This is the target, the FAD assembly factor SdhE from an alphaproteobacterium, possibly one domain of it: MIEENRLRRLKFRAWHRGTKEADLMVGGFFDAHAASFTEEQADLFEALLEEEDVDIMAWAIGVAPCPARYEGAMMDAMRKLDYVPIAK
This is the nanobody that served as the first template: QVQLVESGGGLVQPGGSLRLSCVDSRSTGGYFILNWYRQAPGKERELVAALLSSGLAFYADSVKGRFTISRDNAKNTVYLQMRDLKPEDTAVYYCNLLLLGRGERAPWGQGTQVTVSS

Predicted complex (target, then binder):
Amino acid sequence: MIEENRLRRLKFRAWHRGTKEADLMVGGFFDAHAASFTEEQADLFEALLEEEDVDIMAWAIGVAPCPARYEGAMMDAMRKLDYVPIAK
Amino acid sequence: QVQLVESGGGLVQPGGSLRLSCVDSRSTGGYFILNWYRQAPGKERELVAALLSSGLAFYADSVKGRFTISRDNAKNTVYLQMRDLKPEDTAVYYCNLLLLGRGERAPWGQGTQVTVSS
Repeated sequence: MIEENRLRRLKFRAWHRGTKEADLMVGGFFDAHAASFTEEQADLFEALLEEEDVDIMAWAIGVAPCPARYEGAMMDAMRKLDYVPIAK
Repeated sequence: QVQLVESGGGLVQPGGSLRLSCVDSRSTGGYFILNWYRQAPGKERELVAALLSSGLAFYADSVKGRFTISRDNAKNTVYLQMRDLKPEDTAVYYCNLLLLGRGERAPWGQGTQVTVSS
């Protein structure tokens, strides 16, 4: 069970990356999937937030493979890019 | 309807250059990513370059430093400038759009053949 204060901190970090694209990809993913995170997935997501935004985006877009530790259901879901809001 | 037409392919010697074009006959607005893919015979289609609407570009490792993706908004045209071409770059090249919000893609075009051979 993931504590509510931890989820609030992760949400804040996910949405405050410093560029619109990174906010939408990382924050949008968090909002769509965080309710279903296991403790392991929350730990993995938190580790992902420490990576450079350009690297995270390259992995999610699919132009580069991610480090092996991130391969799995969470990264597969990130690669779908169906959670990025329309910016019009 | 979005209709993408690729052109600019051809036969070129190793070390040569080509610039591929992809024309979007409609201004769609609201795209997130413009992409170039390639597919060699017997292989899966692979993403080689992506351009976000902000102008930030991403490249597969196999083409970094040799390919440049760009867009001319006035002409609704996406380019892939390819330099220092190698035989392994031989493939049919396709452009595509990823639209925001739903992950929807434009229909695939016919592509443009690039052949790198001496």

SdhE helps attach the FAD cofactor to succinate dehydrogenase. Both chains were numbered sequentially as shown, so nanobody positions do not follow an antibody scheme. The structures and rankings here were all computed, and only experiments could confirm any of the binding effects.

The site on the target combined helix residues (Lys20, Glu21, Leu24, Met25, Val54, Met57, Ala58, Ile61, Arg79, Lys80) with loop residues (Gly62, Val63, Leu81, Asp82, Tyr83, Val84, Ile86). In the starting model, the binder's Phe58 in CDR2 lay against Val54, Met57, Ala58, Ile61 and Val63. Ile33 in CDR1 and Leu47 in the framework also met this nonpolar patch. Ser54 hydrogen-bonded to Glu21, with Leu52 beside it. In CDR3, Leu98 rested on Leu81, and the backbone of Gly101 paired with that of Val84.

The first design carried Phe58Val in CDR2. The old phenylalanine touched all five residues of the nonpolar patch. The design ranked far lower, and the starting sequence remained the template. The model no longer placed Val58 with confidence. Valine is nonpolar but much smaller, so it probably filled too little of the patch.

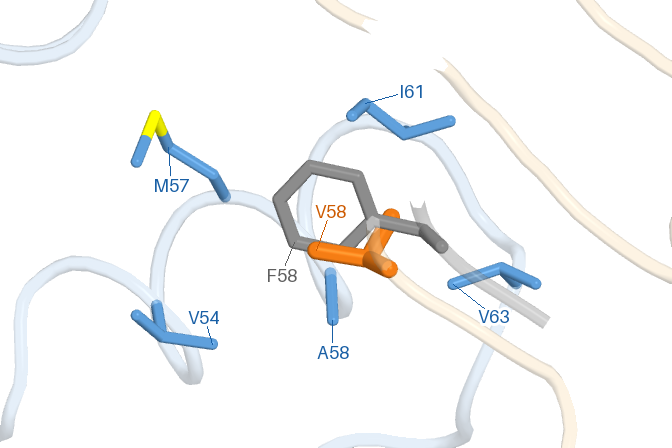
Phe58Val near target residues Val54, Met57, Ala58, Ile61 and Val63, with the old side chain in gray, the new one in orange and the target's residues in blue. Each close-up shows one of several predicted models, with close polar atoms joined by dashes; some don't hold up in repeat predictions, and the text doesn't count them.

Next came Ala50Phe, also in CDR2, where the small alanine made only slight contact with Ile61. The design ranked about level with the template, which was kept. The binder shifted in the model: Phe50 now covered Val54, Met57, Ala58 and Ile61, and Ile33 reached Met57, but Phe58 lost Met57 and Ile61. The new aromatic ring may simply have traded places with part of the old contact.

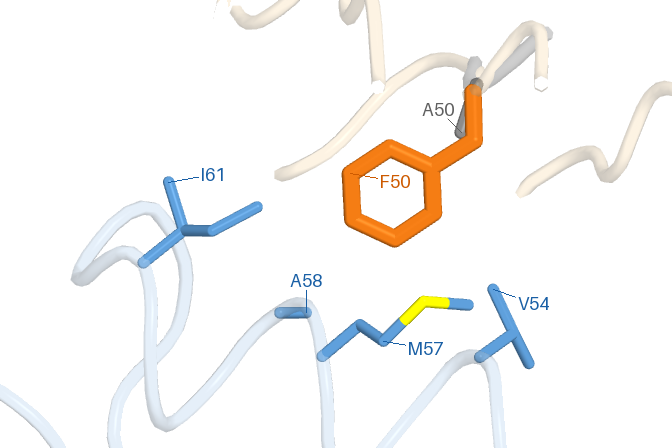
Ala50Phe near target residues Val54, Met57, Ala58 and Ile61, with the old binder laid onto the new pose.

The following design paired Ile33Asn in CDR1 with Leu98Ser in CDR3. Ile33 had sat on the target's Ile61, and Leu98 on its Leu81. Predicted affinity was lower, so neither mutation was carried forward. Neither new residue had a dependable modelled position. Both swaps replaced a nonpolar side chain with a polar one, a likely cost here, though the pair could not show which mattered more.

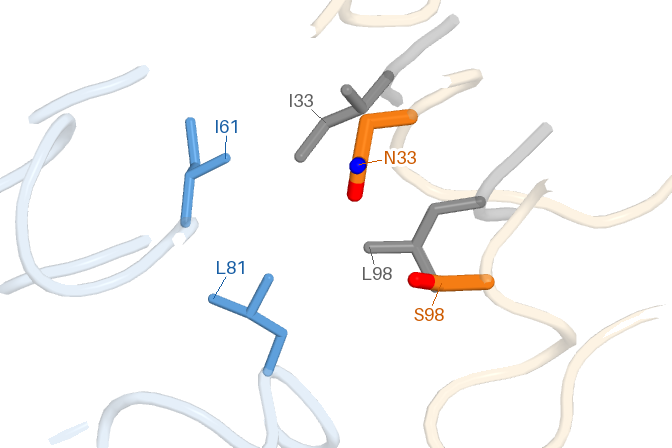
Ile33Asn and Leu98Ser near target residues Ile61 and Leu81.

Thr28Gly was tried in CDR1, at a position with no lasting contact to the target. The ranking was essentially unchanged, and the template stayed as it was. Gly28 made no steady contact either, which probably explains the flat result.

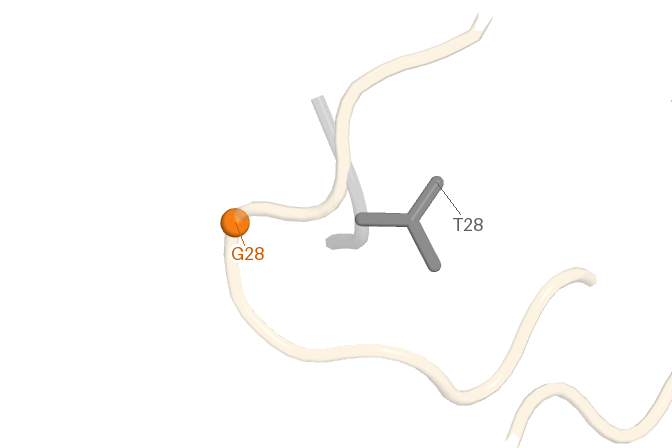
Thr28Gly, with the old binder laid onto the new pose and no target residue close enough to be drawn.

Phe58Tyr returned to the center of the nonpolar patch, keeping the aromatic ring but adding a hydroxyl. The modelled interaction was weaker, and Phe58 was retained. Tyr58 still touched the same five residues, so the contacts alone did not explain the loss. A plausible reason is the cost of placing a polar group in nonpolar surroundings.

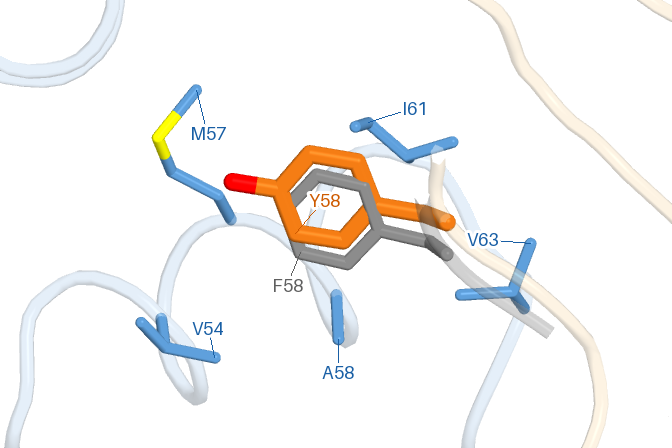
Phe58Tyr near target residues Val54, Met57, Ala58, Ile61 and Val63.

The next design combined Ala50Pro in CDR2 with Leu98Lys in CDR3. Ala50 had only grazed Ile61, while Leu98 had rested on Leu81. The pair ranked higher, and both mutations entered the template. Pro50 now lay against Ile61 and Val63, and the Lys98 side chain hydrogen-bonded to the backbone of the target's Lys80. Leu56 gained contact with Met57, and Gly101 gained a backbone pairing with Leu81. Added nonpolar contact and a new polar one may both have helped, but their shares were not separated.

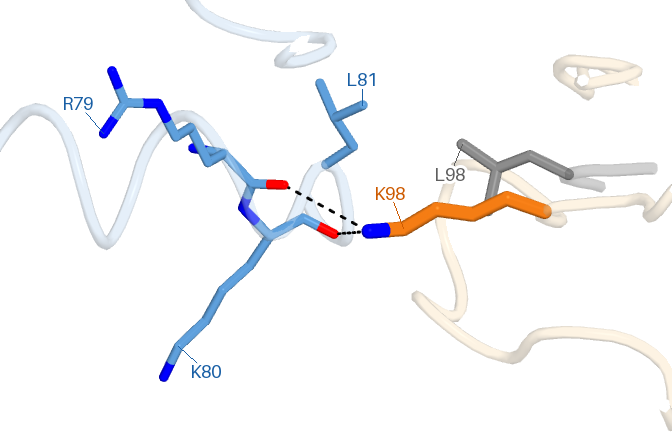
Leu98Lys near target residues Arg79, Lys80 and Leu81.

Phe58Leu was then combined with Tyr59Trp. Phe58 still covered the five-residue patch, while neighboring Tyr59 only brushed Val63. The design ranked lower, leaving the template untouched. Leu58 kept just Met57 and Ala58, and Trp59 met Val63 no better than tyrosine had. The smaller, non-aromatic leucine probably covered the patch less well, although Tyr59Trp may have contributed.

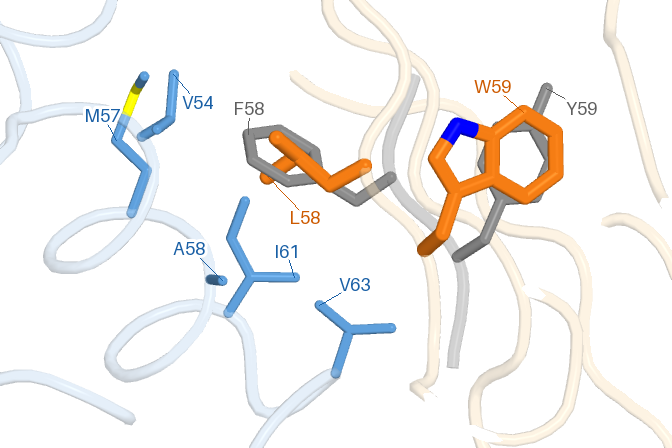
Phe58Leu and Tyr59Trp near target residues Val54, Met57, Ala58, Ile61 and Val63.

Phe58Tyr was tested again on the newer template, this time with Gly103Glu in CDR3. Gly103 had lightly touched Lys80, Leu81 and Asp82. Predicted affinity was lower, and both mutations were dropped. Tyr58 now hydrogen-bonded to the backbone of Val54 but lost Met57, while Glu103 sat near the like-charged Asp82. Repulsion there may have added to the penalty for tyrosine, and the new hydrogen bond evidently did not make up for the rest.

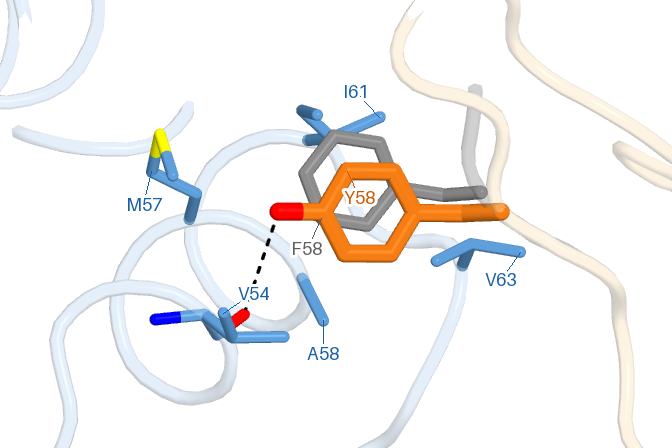
Phe58Tyr near target residues Val54, Met57, Ala58, Ile61 and Val63.

Tyr59Arg was made alone, replacing the tyrosine that touched Val63 only lightly. The modelled interaction weakened, so Tyr59 stayed. Arg59 made the same slight contact, but Phe58 lost Val54 and Gly101 lost its backbone pairing with Leu81. A positive charge next to nonpolar Val63 was probably a poor match.

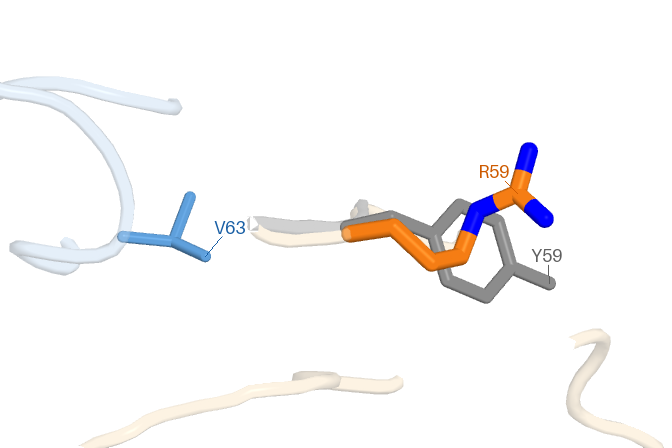
Tyr59Arg near target residue Val63.

Leu99Trp followed in CDR3, where Leu99 had no steady contact with the target. This design ranked about the same as the template, and the mutation was not carried forward. Trp99 only grazed Leu81, and Leu56 lost Met57. With so little contact before or after, a small effect is unsurprising.

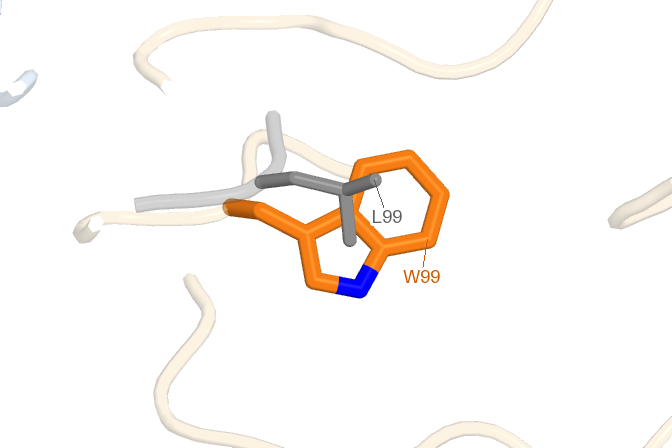
Leu99Trp, with no target residue close enough to be drawn.

Tyr59Asn was then joined to Leu100Ala. Tyr59 still brushed Val63, and Leu100 in CDR3 rested on Leu81 and Val84. The design ranked lower, and the template did not change. Asn59 kept only the slight contact with Val63, while Ala100 moved to Ile86. Tyr31 lost Lys20, and Gly101 lost its pairing with Leu81. Less nonpolar side chain at both positions may have hurt, but the two effects could not be told apart.

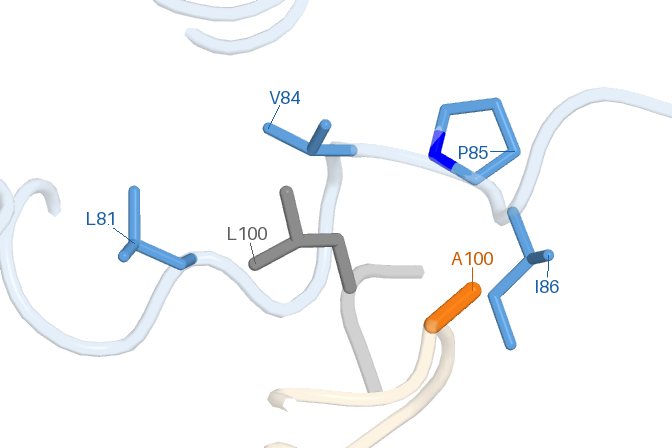
Leu100Ala near target residues Leu81, Val84, Pro85 and Ile86.

Another CDR3 pair, Leu100Gly and Arg102Ser, removed the leucine resting on Leu81 and Val84 and the arginine lightly touching Asp82. Predicted affinity was higher, and both mutations joined the template. Gly100 and Ser102 made only slight contacts. Elsewhere, Phe32 gained Met25 and Val84, and Tyr31 exchanged its side-chain contacts with Lys20, Leu24 and Ala87 for a backbone hydrogen bond with Ala87. Removing bulk may have let CDR1 settle closer, though the pair left each mutation's share unknown.

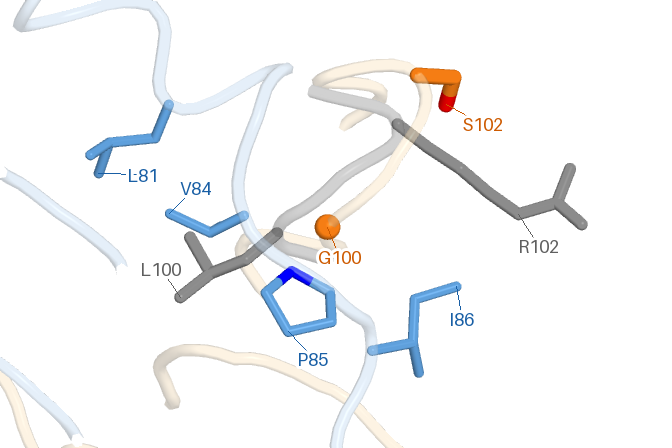
Leu100Gly and Arg102Ser near target residues Leu81, Val84, Pro85 and Ile86.

Pro50Tyr and Gly101Asp were introduced together. Pro50 had been lying against Ile61 and Val63, and the Gly101 backbone was paired with that of Val84. The design ranked far lower, and both positions kept their template residues. Neither new residue was placed with confidence. A bulky side chain at 50, a negative charge at 101, or both could have disturbed the fit.

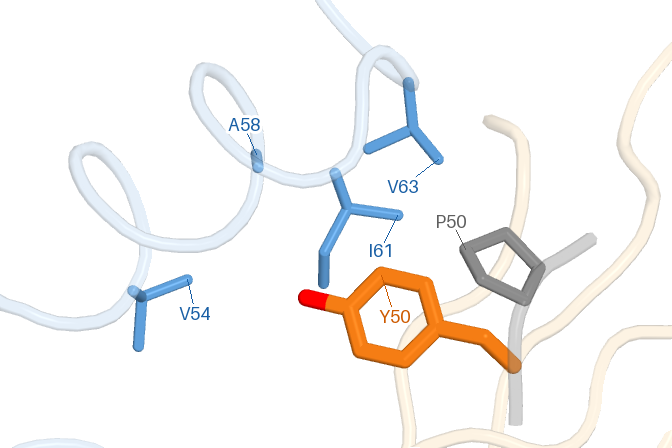
Pro50Tyr near target residues Val54, Ala58, Ile61 and Val63.

Gly101Ser then tested position 101 alone, where the contact came from the backbone. The result was practically level with the template, which was kept. Ser101 retained the backbone hydrogen bond with Val84. A small side chain was apparently tolerated because the key contact did not depend on it.

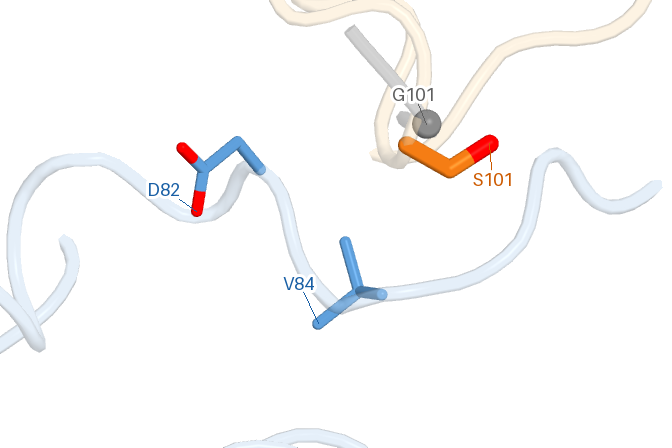
Gly101Ser near target residues Asp82 and Val84.

Ser53Phe was placed in CDR2, where the small serine had barely reached Ala87. The design ranked higher, and Phe53 became part of the template. The new ring lay against Lys20, Glu21, Leu24 and Ala87. Its larger nonpolar surface probably made use of a region that serine had left mostly uncovered.

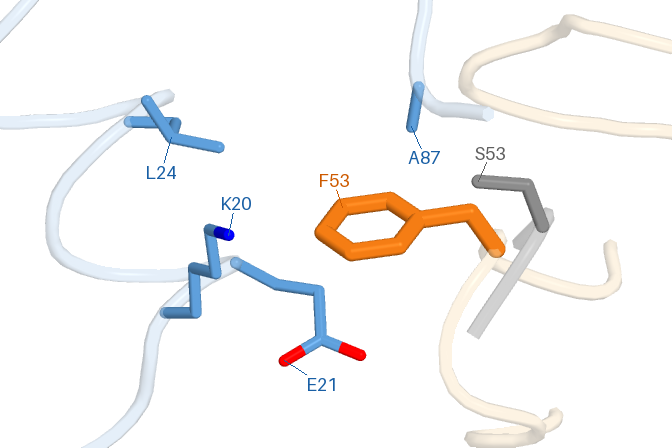
Ser53Phe near target residues Lys20, Glu21, Leu24 and Ala87.

The next design joined Phe32Trp in CDR1 to Phe53Ser, which undid the previous mutation. Phe32 had touched Leu24, Met25, Val84 and Pro85, while Phe53 covered Lys20, Glu21, Leu24 and Ala87. The modelled interaction weakened, and both phenylalanines stayed. Trp32 kept all but Pro85, but Ser53 fell back to a slight touch on Ala87. Losing the ring at 53 probably explains part of the drop; the effect of Trp32 remained unclear.

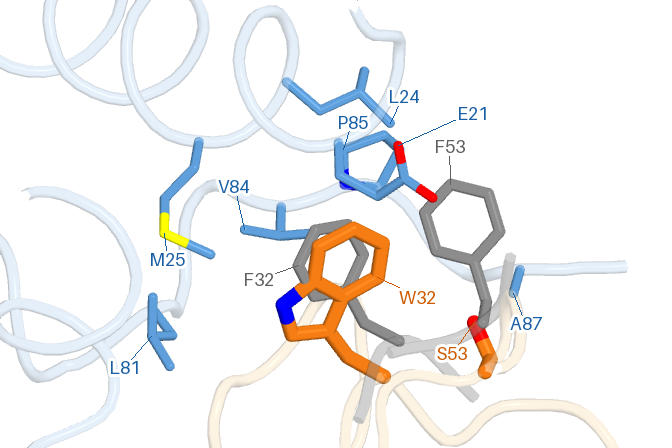
Phe32Trp and Phe53Ser near target residues Glu21, Leu24, Met25, Leu81, Val84, Pro85 and Ala87.

Tyr31Arg and Phe58His were tried together. Tyr31 had a backbone hydrogen bond with Ala87, and Phe58 still filled the nonpolar patch. The design ranked far lower, so the template was unchanged. Neither replacement had a reliable modelled position. Histidine is aromatic but more polar than phenylalanine, which probably suited the patch poorly; any harm from Arg31 could not be separated.

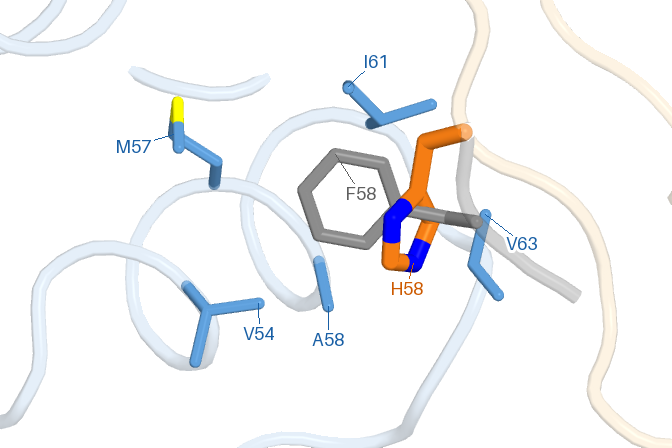
Phe58His near target residues Val54, Met57, Ala58, Ile61 and Val63.

Leu99Trp was made again, now on a template carrying Phe53, Gly100 and Ser102. Leu99 only grazed Ile86. This time the design ranked higher, and Trp99 was carried forward. Trp99 itself touched Leu81 only slightly. Phe32 gained Leu81 and Ile86 but lost Leu24; Phe53 exchanged Ala87 for Ile86, and Tyr31 lost its backbone bond with Ala87. The large aromatic side chain may have helped indirectly, by favoring these new positions, but the contacts did not settle the matter.

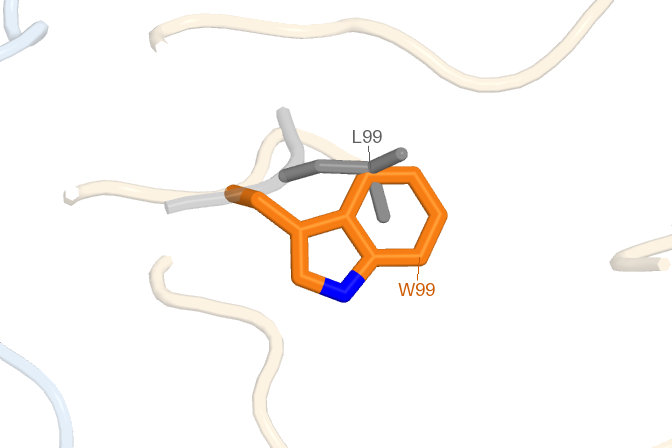
Leu99Trp, with no target residue close enough to be drawn.

That design was the best overall and ranked far higher than the starting nanobody. It carried Ala50Pro, Ser53Phe, Leu98Lys, Leu99Trp, Leu100Gly and Arg102Ser, and its interface was modelled with confidence: QVQLVESGGGLVQPGGSLRLSCVDSRSTGGYFILNWYRQAPGKERELVAPLLFSGLAFYADSVKGRFTISRDNAKNTVYLQMRDLKPEDTAVYYCNLKWGGSGERAPWGQGTQVTVSS

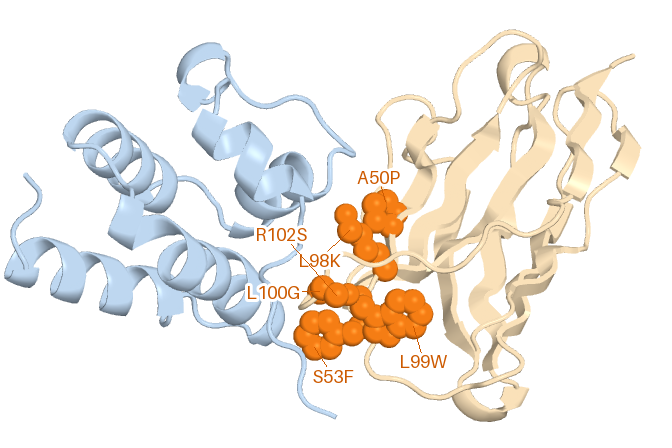
The whole final complex, with the target in pale blue, the binder in pale orange and the side chains that differ from the start as orange spheres.

For this target, the predictions favor a binder that keeps phenylalanine at position 58, over Val54, Met57, Ala58, Ile61 and Val63. Valine and tyrosine each ranked lower alone, and leucine and histidine did so in pairs. Nearby, Ile33, Leu47 and Pro50 supply further nonpolar contact with Ile61; the evidence for Ile33 and Pro50 comes from paired mutations. Tyr59 is best left alone, since arginine there ranked lower.

A second nonpolar contact is favored at position 53, where phenylalanine reaches Lys20, Glu21 and Leu24, close to the hydrogen bond between Ser54 and Glu21. Phe32 adds contact with Met25, Leu81, Val84 and Ile86, though its replacement was never tested alone.

CDR3 seems to want little bulk at 100 and a small residue at 101, where glycine and serine ranked alike and the backbone meets Val84. Lys98 can bond to the backbone of Lys80, but its benefit was seen only alongside Pro50. Trp99 helped only in the later template, so its value depends on its surroundings. The predictions advise against shrinking or adding polarity at 58, and they urge caution with negative charge near Asp82, since the acidic mutations at 101 and 103 were tested only in losing pairs.